The target is a bacterial DUF2203 family protein, or possibly one domain of it.

Target sequence: MGKKYFTVDEVNELIPQLDHHFRKMLLHKKEMSKTTVRLRKLGVEPQLLEAAPPSGAPNVQELHRQLQNHYFSFKQNLLAIERTGGEIKDLELGRVDFPSLEDGREGRLTWQLGVTEAAYRHPLSEEGQSLPFEKAKIRRVG

Starting nanobody, numbered sequentially along the chain: DVQLQESGGGLVQAGGSLRLSCAASGSILAFPILGWWRQAPGKEREFVARITLLDEIVLADSVKGRFTISIDSAENTLALQMNRLKPEDTAVYYCFAVSEDLYWGQGTQVTVSS

The predicted pose of the binder on its target:
Amino acid sequence: MGKKYFTVDEVNELIPQLDHHFRKMLLHKKEMSKTTVRLRKLGVEPQLLEAAPPSGAPNVQELHRQLQNHYFSFKQNLLAIERTGGEIKDLELGRVDFPSLEDGREGRLTWQLGVTEAAYRHPLSEEGQSLPFEKAKIRRVG
Amino acid sequence: DVQLQESGGGLVQAGGSLRLSCAASGSILAFPILGWWRQAPGKEREFVARITLLDEIVLADSVKGRFTISIDSAENTLALQMNRLKPEDTAVYYCFAVSEDLYWGQGTQVTVSS
């Protein structure tokens, strides 16, 4: 017993939660970036990993707490996606892949942020060789 | 629980290039800080480069302009591109990842012949 393989229907059922978690992940990453800008404007180098703020003005301490809270939220949403069995393959464009079988052969189902249905990707030929673009078909599923 | 594994080390002539990769057993995207340290025989460990989750990069002065650090999320790897290598770059290179704890790889040997 090993790796779980997904059907199109199984991935499509996950899409609402994938979309929710991915959008929250990106939101918190964006908020982290904003918070680091604010710290640098105050002449402070951001500290992503400090559990407790170092000595400093109360507004600097609060910004560090906000930074850590956003990182924690980012991480929790990332882990929620991974617990579905999805593998995040592109954080910027928002791509999550799922292992799949098509006619007994291993492949990938890809969900892209903003798309309502997963699509097949054919990562390998039957002999394990890369196919030319025109021969490797990524089927859009409904 | 995180395991890190470096690859890409080897023997190269001065002026040459190598690309190191660091693979992680869990998602590399979960780490706010990723980077490289090195240690030459009989010397203290030396910081080389780090990159953050926010794509903010710091390089040691000794490698600026020669080394580039990057994250490849599709391959789930951290990379270090090393150009214009010098004999003083000879060391064991270690990948590291920081979250609640500090994790190290096993190291990969880079040897630059004069």
């Amino acid at each position: 017993m090993g790796k779980k393989y997904f059907t199109v229907d199984e991935v499509n059922e996950l899409i609402p939660q994938l979309d929710h978690h991915f959008r929250k992940m990106l939101l918190h990453k964006k908020e982290m970036s904003k918070t680091t800008v604010r710290l640098r404007k105050l002449g402070v180098e951001p500290q992503l990993l400090e559990a407790a703020p170092p000595s400093g003005a109360p507004n600097v301490q609060e910004l560090h707490r906000q930074l850590q809270n956003h990182y924690f939220s980012f991480k929790q949403n990332l882990l929620a996606i991974e617990r579905t069995g999805g593998e995040i393959k592109d954080l910027e464009l928002g791509r999550v892949d799922f292992p799949s079988l098509e006619d007994g052969r291993e492949g990938r189902l890809t969900w892209q942020l903003g798309v309502t249905e997963a699509a097949y990707r054919h990562p390998l030929s039957e002999e394990g060789q890369s196919l030319p673009f025109e021969k490797a078909k990524i089927r859009r599923v409904g | 629980d995180v395991q890190l594994q470096e690859s890409g080390g080897g023997l190269v002539q001065a002026g040459g290039s190598l690309r190191l990769s660091c693979a992680a057993s869990g998602s590399i995207l979960a780490f706010p800080i990723l980077g490289w340290w090195r240690q030459a025989p009989g010397k203290e460990r030396e910081f080389v480069a780090r990159i953050t989750l926010l794509d903010e990069i710091v390089l040691a002065d000794s490698v600026k302009g020669r080394f580039t650090i990057s994250i490849d999320s599709a391959e789930n790897t951290l990379a270090l591109q090393m150009n214009r290598l010098k004999p003083e770059d000879t060391a064991v290179y270690y990948c590291f990842a920081v979250s609640e704890d500090l994790y190290w790889g096993q190291g990969t040997q880079v040897t630059v012949s004069s």

Every structure and binding effect here is a computer prediction, and none has been measured.

With phenylalanine in place of Leu29 in CDR1 and arginine in place of Val98 in CDR3, the model predicts improved binding. Both keep their partners: Phe29 lies against the target's Ile88 and Leu91, and Arg98 against its Leu49. The binder's Ser27 loses a hydrogen bond to target Glu82, and its Thr52 leaves target Leu48. The ring may fill its hydrophobic patch better, but the two edits can't be credited separately. This becomes the working design.

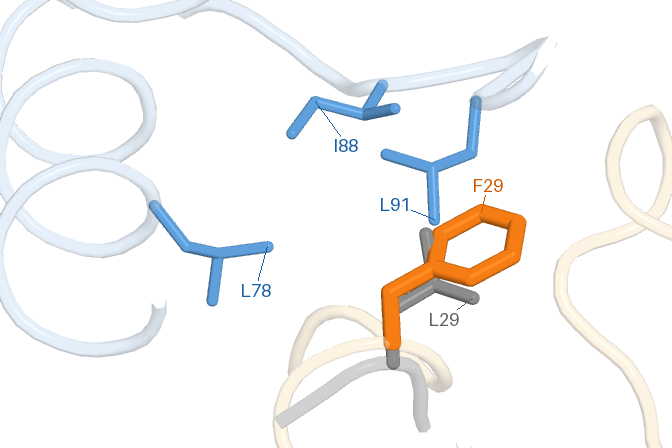
Phenylalanine in place of Leu29 by target Leu78, Ile88 and Leu91, with the old side chain gray, the new one orange and target residues blue. Each close-up shows one of several predicted models, with close polar atoms joined by dashes; the discussion ignores those that don't recur across predictions.

With alanine in place of Phe29, aspartate in place of Arg98 and leucine in place of Ser99, the binder is expected to bind far worse. The model can't place it reliably, so there are no new contacts to read. Removing the ring and putting a short acid beside target Leu49 are both plausible causes. The working design stays.

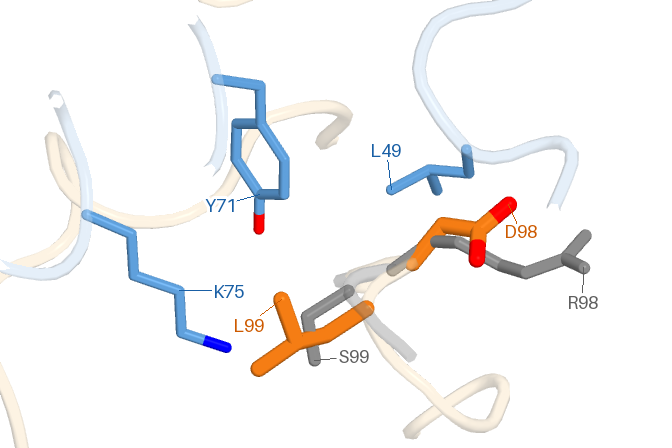
Leucine in place of Ser99 and aspartate in place of Arg98, overlaid on the earlier pose near target Leu49, Tyr71 and Lys75.

Glutamate in place of Val58 in CDR2 makes little difference to predicted binding. Neither side chain holds a contact with the target, which probably explains the tolerance, though the binder's Ile33 slips off target Leu49. The edit isn't kept.

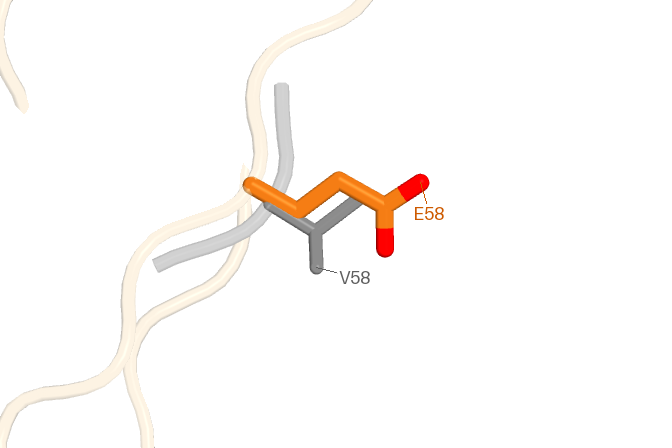
Glutamate in place of Val58, with no target residue close enough to draw.

For the variant with tyrosine in place of Phe31 in CDR1, computed binding stays about the same. Neither ring engages the target consistently, so the added hydroxyl apparently has little to do. Phe31 stays.

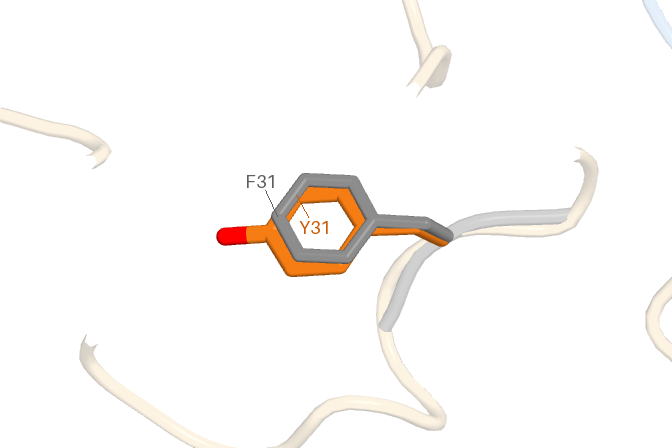
Tyrosine in place of Phe31, with no target residue within drawing range.

For tyrosine in place of Pro32 in CDR1, the model gives greatly improved binding. Proline touched the target's Leu49 and Tyr71; tyrosine keeps Tyr71 and trades Leu49 for Met32 and Leu48. The binder's Leu53 also picks up target Lys29, while its Ile33 loses target Leu49. I read this as a longer side chain reaching into a hydrophobic cluster that proline only partly covered. This is the new working design.

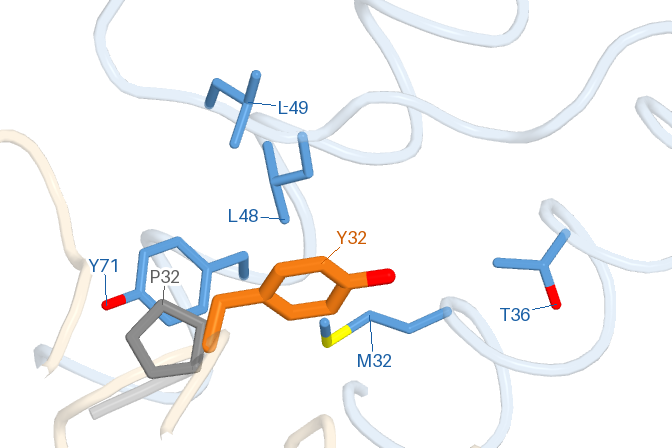
Tyrosine in place of Pro32 among target Met32, Leu48, Leu49 and Tyr71.

With tryptophan in place of Phe31 and isoleucine in place of Leu54 in CDR2, the prediction is for weaker binding. Residue 31 only grazes target Tyr71 either way. Ile54 keeps target Met32 and adds Ser33 and Thr36, and the binder's Asp55 forms a salt bridge with target Lys29, which Leu53 no longer touches. Those mostly added contacts don't explain the decline. Neither edit is kept.

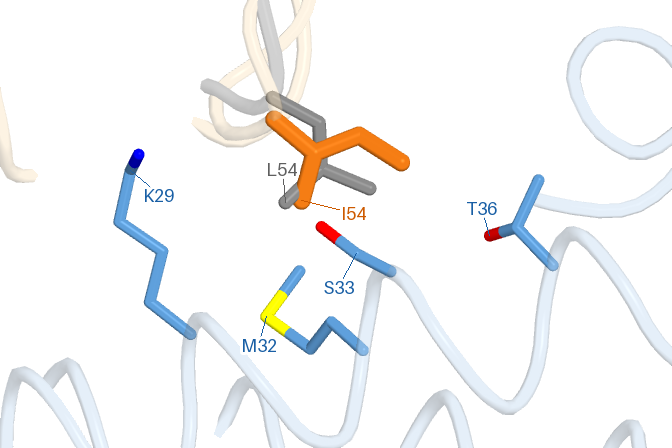
Isoleucine in place of Leu54 beside target Lys29, Met32, Ser33 and Thr36.

Glutamate in place of Asp101 in CDR3 leaves the binder predicted to bind much as before. The charge is the same, and neither acid has a lasting partner on the target. Asp101 stays.

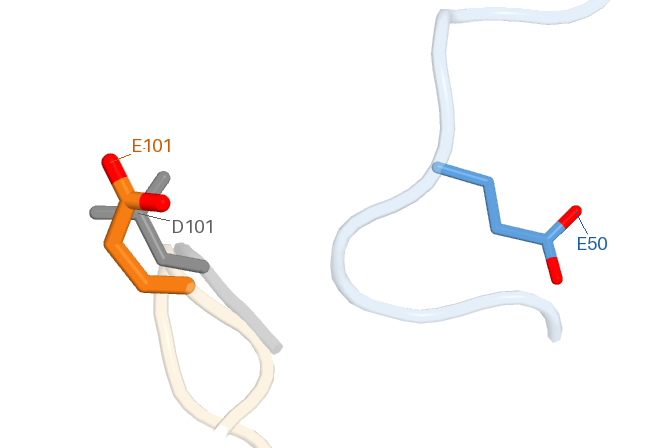
Glutamate in place of Asp101 near target Glu50.

For the variant with leucine in place of Phe29, phenylalanine in place of Tyr32 and phenylalanine in place of Ser99, modelled binding deteriorates sharply, and no dependable pose emerges. Ser99 only brushed the target's Tyr71 and Lys75, so a ring there may be too bulky, but the other edits alter two hydrophobic contact sites at the same time. All three are dropped.

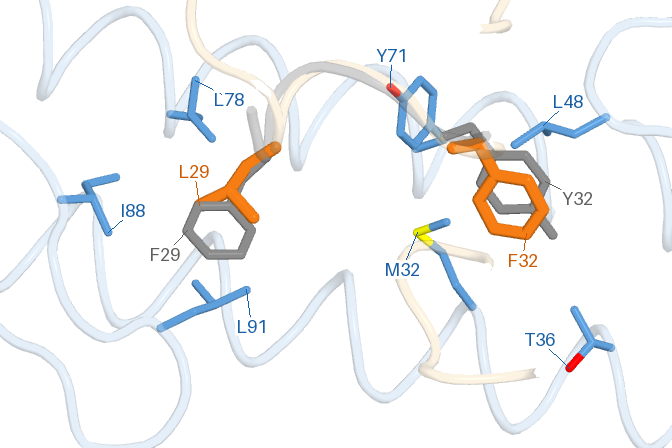
Phenylalanine in place of Tyr32 and leucine in place of Phe29, with target Met32, Leu48, Tyr71, Ile88 and Leu91.

For tyrosine in place of Phe31, isoleucine in place of Tyr32 and valine in place of Leu102 in CDR3, the model predicts better binding. Ile32 keeps the target's Met32, Leu48 and Tyr71, so that cluster doesn't require an aromatic partner. The binder's Ile33 and Thr52 now reach target Leu48 too, and its Asp55 no longer sits close to the like-charged target Glu92. Residue 31 still just skims target Tyr71, and residue 102 has no stable contact. A more compact residue 32 may let its neighbours close in, though this variant doesn't isolate it. All three edits join the working design.

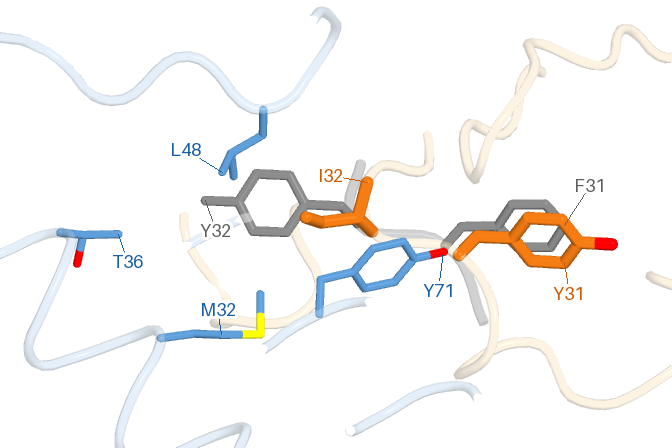
Isoleucine in place of Tyr32 and tyrosine in place of Phe31, near target Met32, Leu48 and Tyr71.

With lysine in place of Tyr31, the binder is expected to bind much worse. The light touch on target Tyr71 goes, the binder's Ser27 loses the backbone hydrogen bond it makes to target Glu82 in the working design, and Ile32 leaves target Met32. New contacts from binder Ala30 to target Leu78 and binder Asp55 to target Lys29 don't compensate. The ring at 31 may help shape CDR1 despite touching so little. Tyr31 stays.

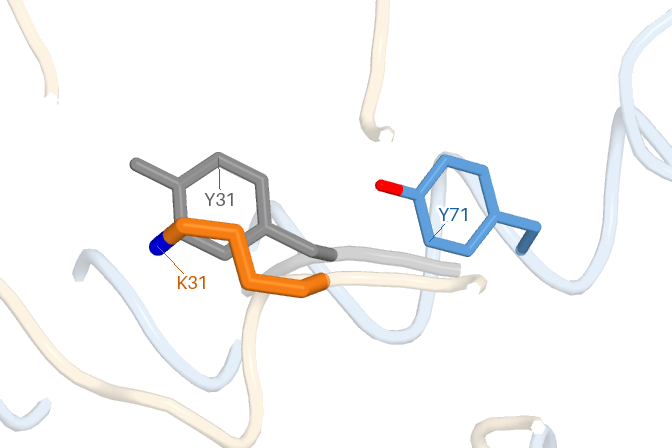
Lysine in place of Tyr31 near target Tyr71.

Glycine in place of Ser27 in CDR1 makes predicted binding far weaker. Serine rested on target Leu78 and made that backbone hydrogen bond to Glu82; glycine holds neither. The losses spread: Phe29 leaves target Ile88, Ile33 leaves target Leu48, and framework Ser73 loses its hydrogen bond to the backbone of target Lys89. The binder's Asp55 also approaches target Glu92 again. Glycine's flexibility may loosen the whole loop, and the edit is discarded.

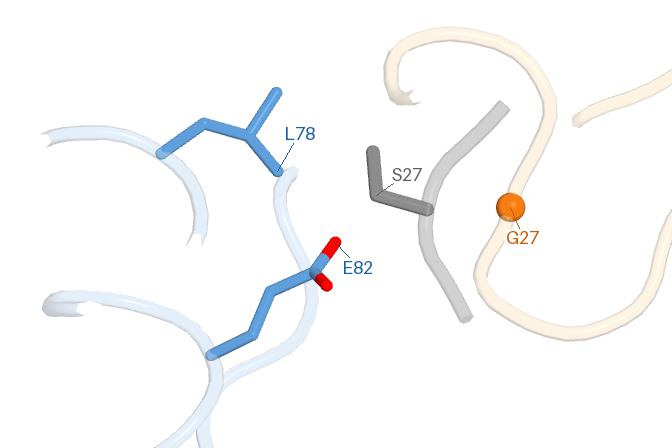
Glycine in place of Ser27 by target Leu78 and Glu82.

For the variant with aspartate in place of Ile32, computed binding falls steeply, and the model finds no trustworthy placement. Isoleucine sat among the target's Met32, Leu48 and Tyr71, and burying a carboxylate there would likely cost its hydration with no opposite charge in return. Ile32 stays.

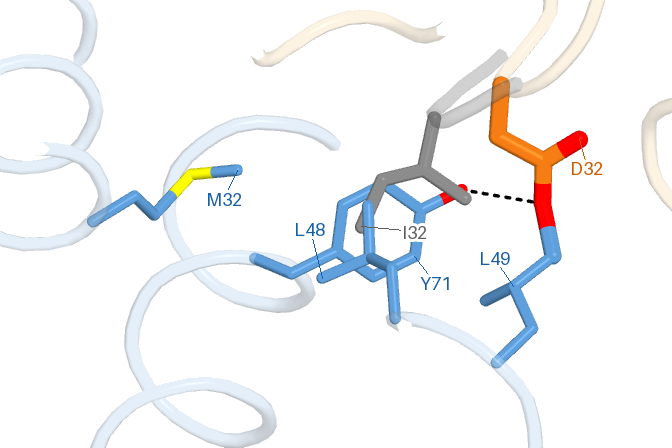
Aspartate in place of Ile32 with target Met32, Leu48, Leu49 and Tyr71.

For threonine in place of Ser27, glutamine in place of Asp55 and aspartate in place of Glu56, the model gives badly impaired binding. Thr27 touches the target's Leu78 and Glu82 but lacks the backbone hydrogen bond. In CDR2, Gln55 loses a marginal contact with target Lys29, while Asp56 preserves the salt bridge to target Arg40. The missing hydrogen bond echoes the glycine variant and is one suspect among three edits. None is kept.

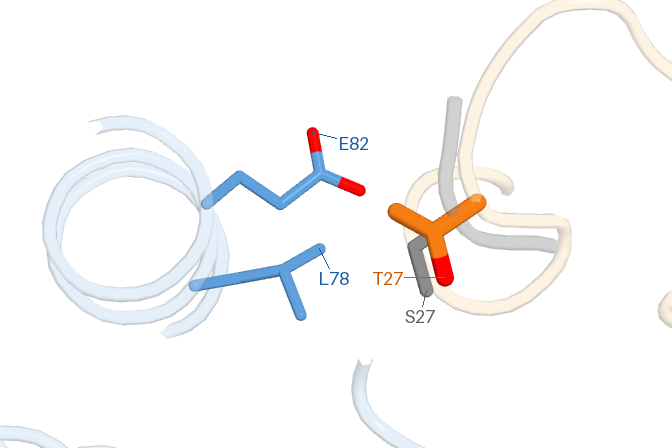
Threonine in place of Ser27 against target Leu78 and Glu82.

With leucine in place of Ser99 and methionine in place of Glu100 in CDR3, binding is predicted to be far worse. Leu99 now presses on target Tyr71 and Met100 on target Leu49, but Glu100's salt bridge to target Lys75 is gone. In CDR1, Ile32 loses target Met32 and Ile33 loses target Leu48. The new hydrophobic contacts seem a poor trade for the charge pair and that packing. The working design is unchanged.

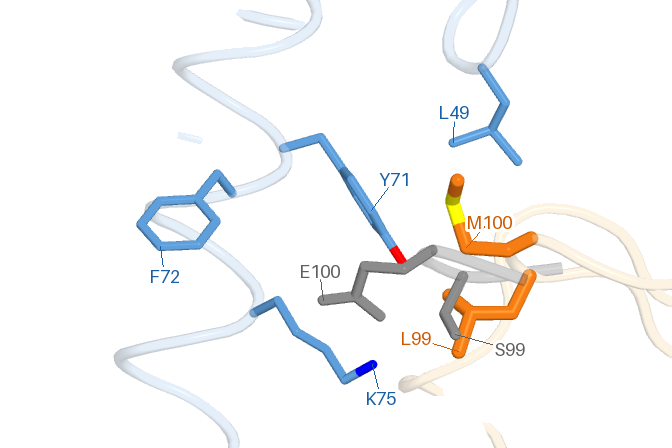
Leucine in place of Ser99 and methionine in place of Glu100, near target Leu49, Tyr71, Phe72 and Lys75.

Isoleucine in place of Phe29 makes the binder bind worse in the model. It keeps the target's Ile88 and Leu91 and adds Leu78, which the binder's Ala30 also gains and its Ser27 loses. Binder Asp55 again comes near target Glu92. A flat ring probably fits this patch better than a branched chain, even one with more partners. Phe29 stays.

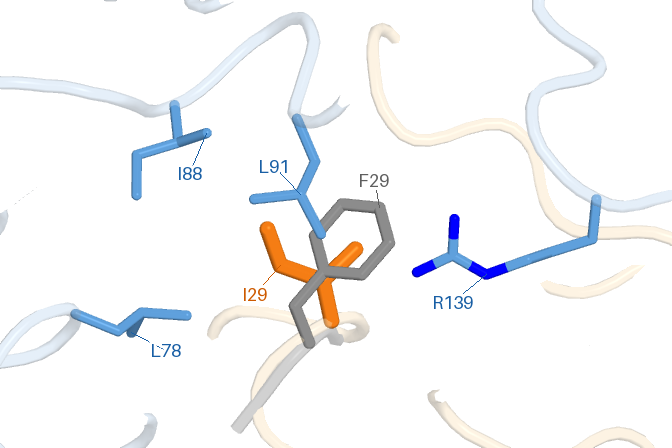
Isoleucine in place of Phe29 with target Leu78, Ile88 and Leu91.

For the variant with tryptophan in place of Ile32, isoleucine in place of Leu53 and tryptophan in place of Glu56, predicted binding drops a long way. Trp32 adds target Leu67 to the existing cluster, and Ile53 keeps target Met32, Tyr71 and Phe74. Trp56 lies against target Thr36, Arg40 and Pro46 but can't form the salt bridge. Binder Leu54 gains target Lys29, while Ser27 loses target Leu78. The lost charge pair or crowding at 32 could be responsible. The variant is set aside.

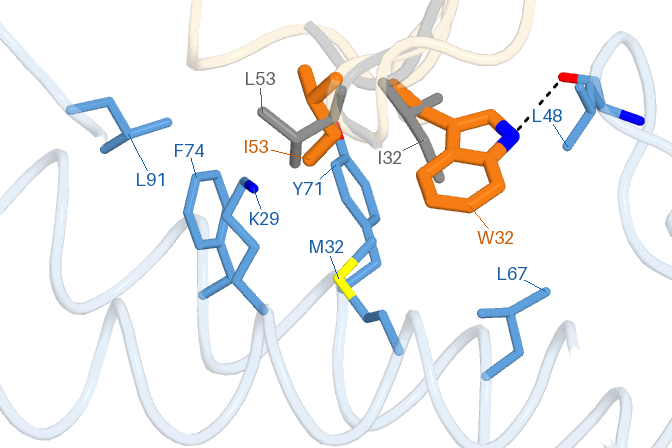
Tryptophan in place of Ile32 and isoleucine in place of Leu53, among target Met32, Leu48, Leu67, Tyr71 and Phe74.

For isoleucine in place of Leu54 and glycine in place of Glu56, the model predicts much weaker binding. Ile54 keeps target Met32 and adds Ser33, while Gly56 gives up the salt bridge to target Arg40 and gains nothing. That loss is the obvious suspect, but Ile54 also appeared in an earlier weaker variant, so it may contribute. Neither is carried forward.

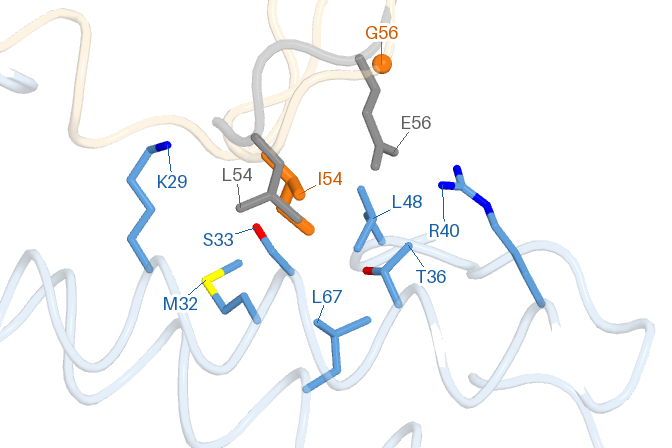
Isoleucine in place of Leu54 and glycine in place of Glu56, near target Met32, Ser33 and Arg40.

With asparagine in place of Ile32, isoleucine in place of Thr52 and tyrosine in place of Phe96, the binder is expected to bind far worse, and its pose becomes uncertain. Thr52 had touched target Leu48, whereas Phe96 had no regular contact. A small polar residue at 32 recalls the aspartate result, though the other edits can't be cleared. The working design stands.

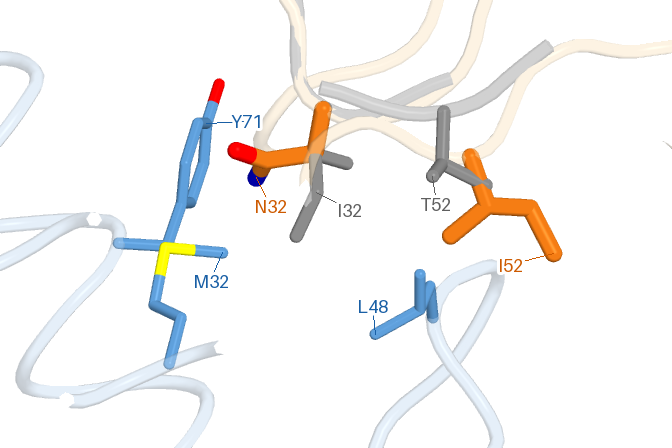
Asparagine in place of Ile32 and isoleucine in place of Thr52, overlaid on the earlier pose by target Met32, Leu48 and Tyr71.

The best design overall carries Phe29, Tyr31, Ile32, Arg98 and Val102. It is predicted to bind far better than the starting nanobody, with a confidently modelled interface.

Its sequence: DVQLQESGGGLVQAGGSLRLSCAASGSIFAYIILGWWRQAPGKEREFVARITLLDEIVLADSVKGRFTISIDSAENTLALQMNRLKPEDTAVYYCFARSEDVYWGQGTQVTVSS

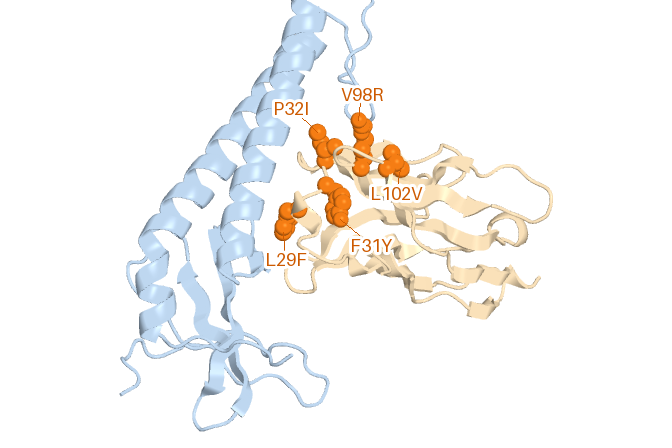
The final complex, with the target pale blue, the binder pale orange and side chains that differ from the start as orange spheres.

For this target, the predictions favor hydrophobic packing at two sites. One is the target's Met32, Leu48 and Tyr71, which take isoleucine or tyrosine at binder position 32, with the binder's Ile33, Thr52, Leu53 and Leu54 packed around the same cluster. The other is the target's Ile88 and Leu91, best served by phenylalanine at 29. The predictions also favor serine at 27 by target Leu78 and Glu82, and phenylalanine or tyrosine at 31.

Around those sites, the best model pairs binder Glu56 with target Arg40 and binder Glu100 with target Lys75, and lays Arg98 against target Leu49. Every variant that removed either acid's charge fared far worse, though always alongside other edits. Hydrogen bonds from the binder's Ala30 to target Tyr71, and from its Ser73 and Ala74 to target Lys89, are present too but were never edited directly.

The predictions argue against aspartate at 32, lysine at 31, glycine at 27 and isoleucine at 29. Less certainly, they disfavor asparagine or tryptophan at 32, isoleucine at 54 and bulky residues at 99. Added contacts alone are a poor guide here, since several variants gained them and were still predicted to bind worse.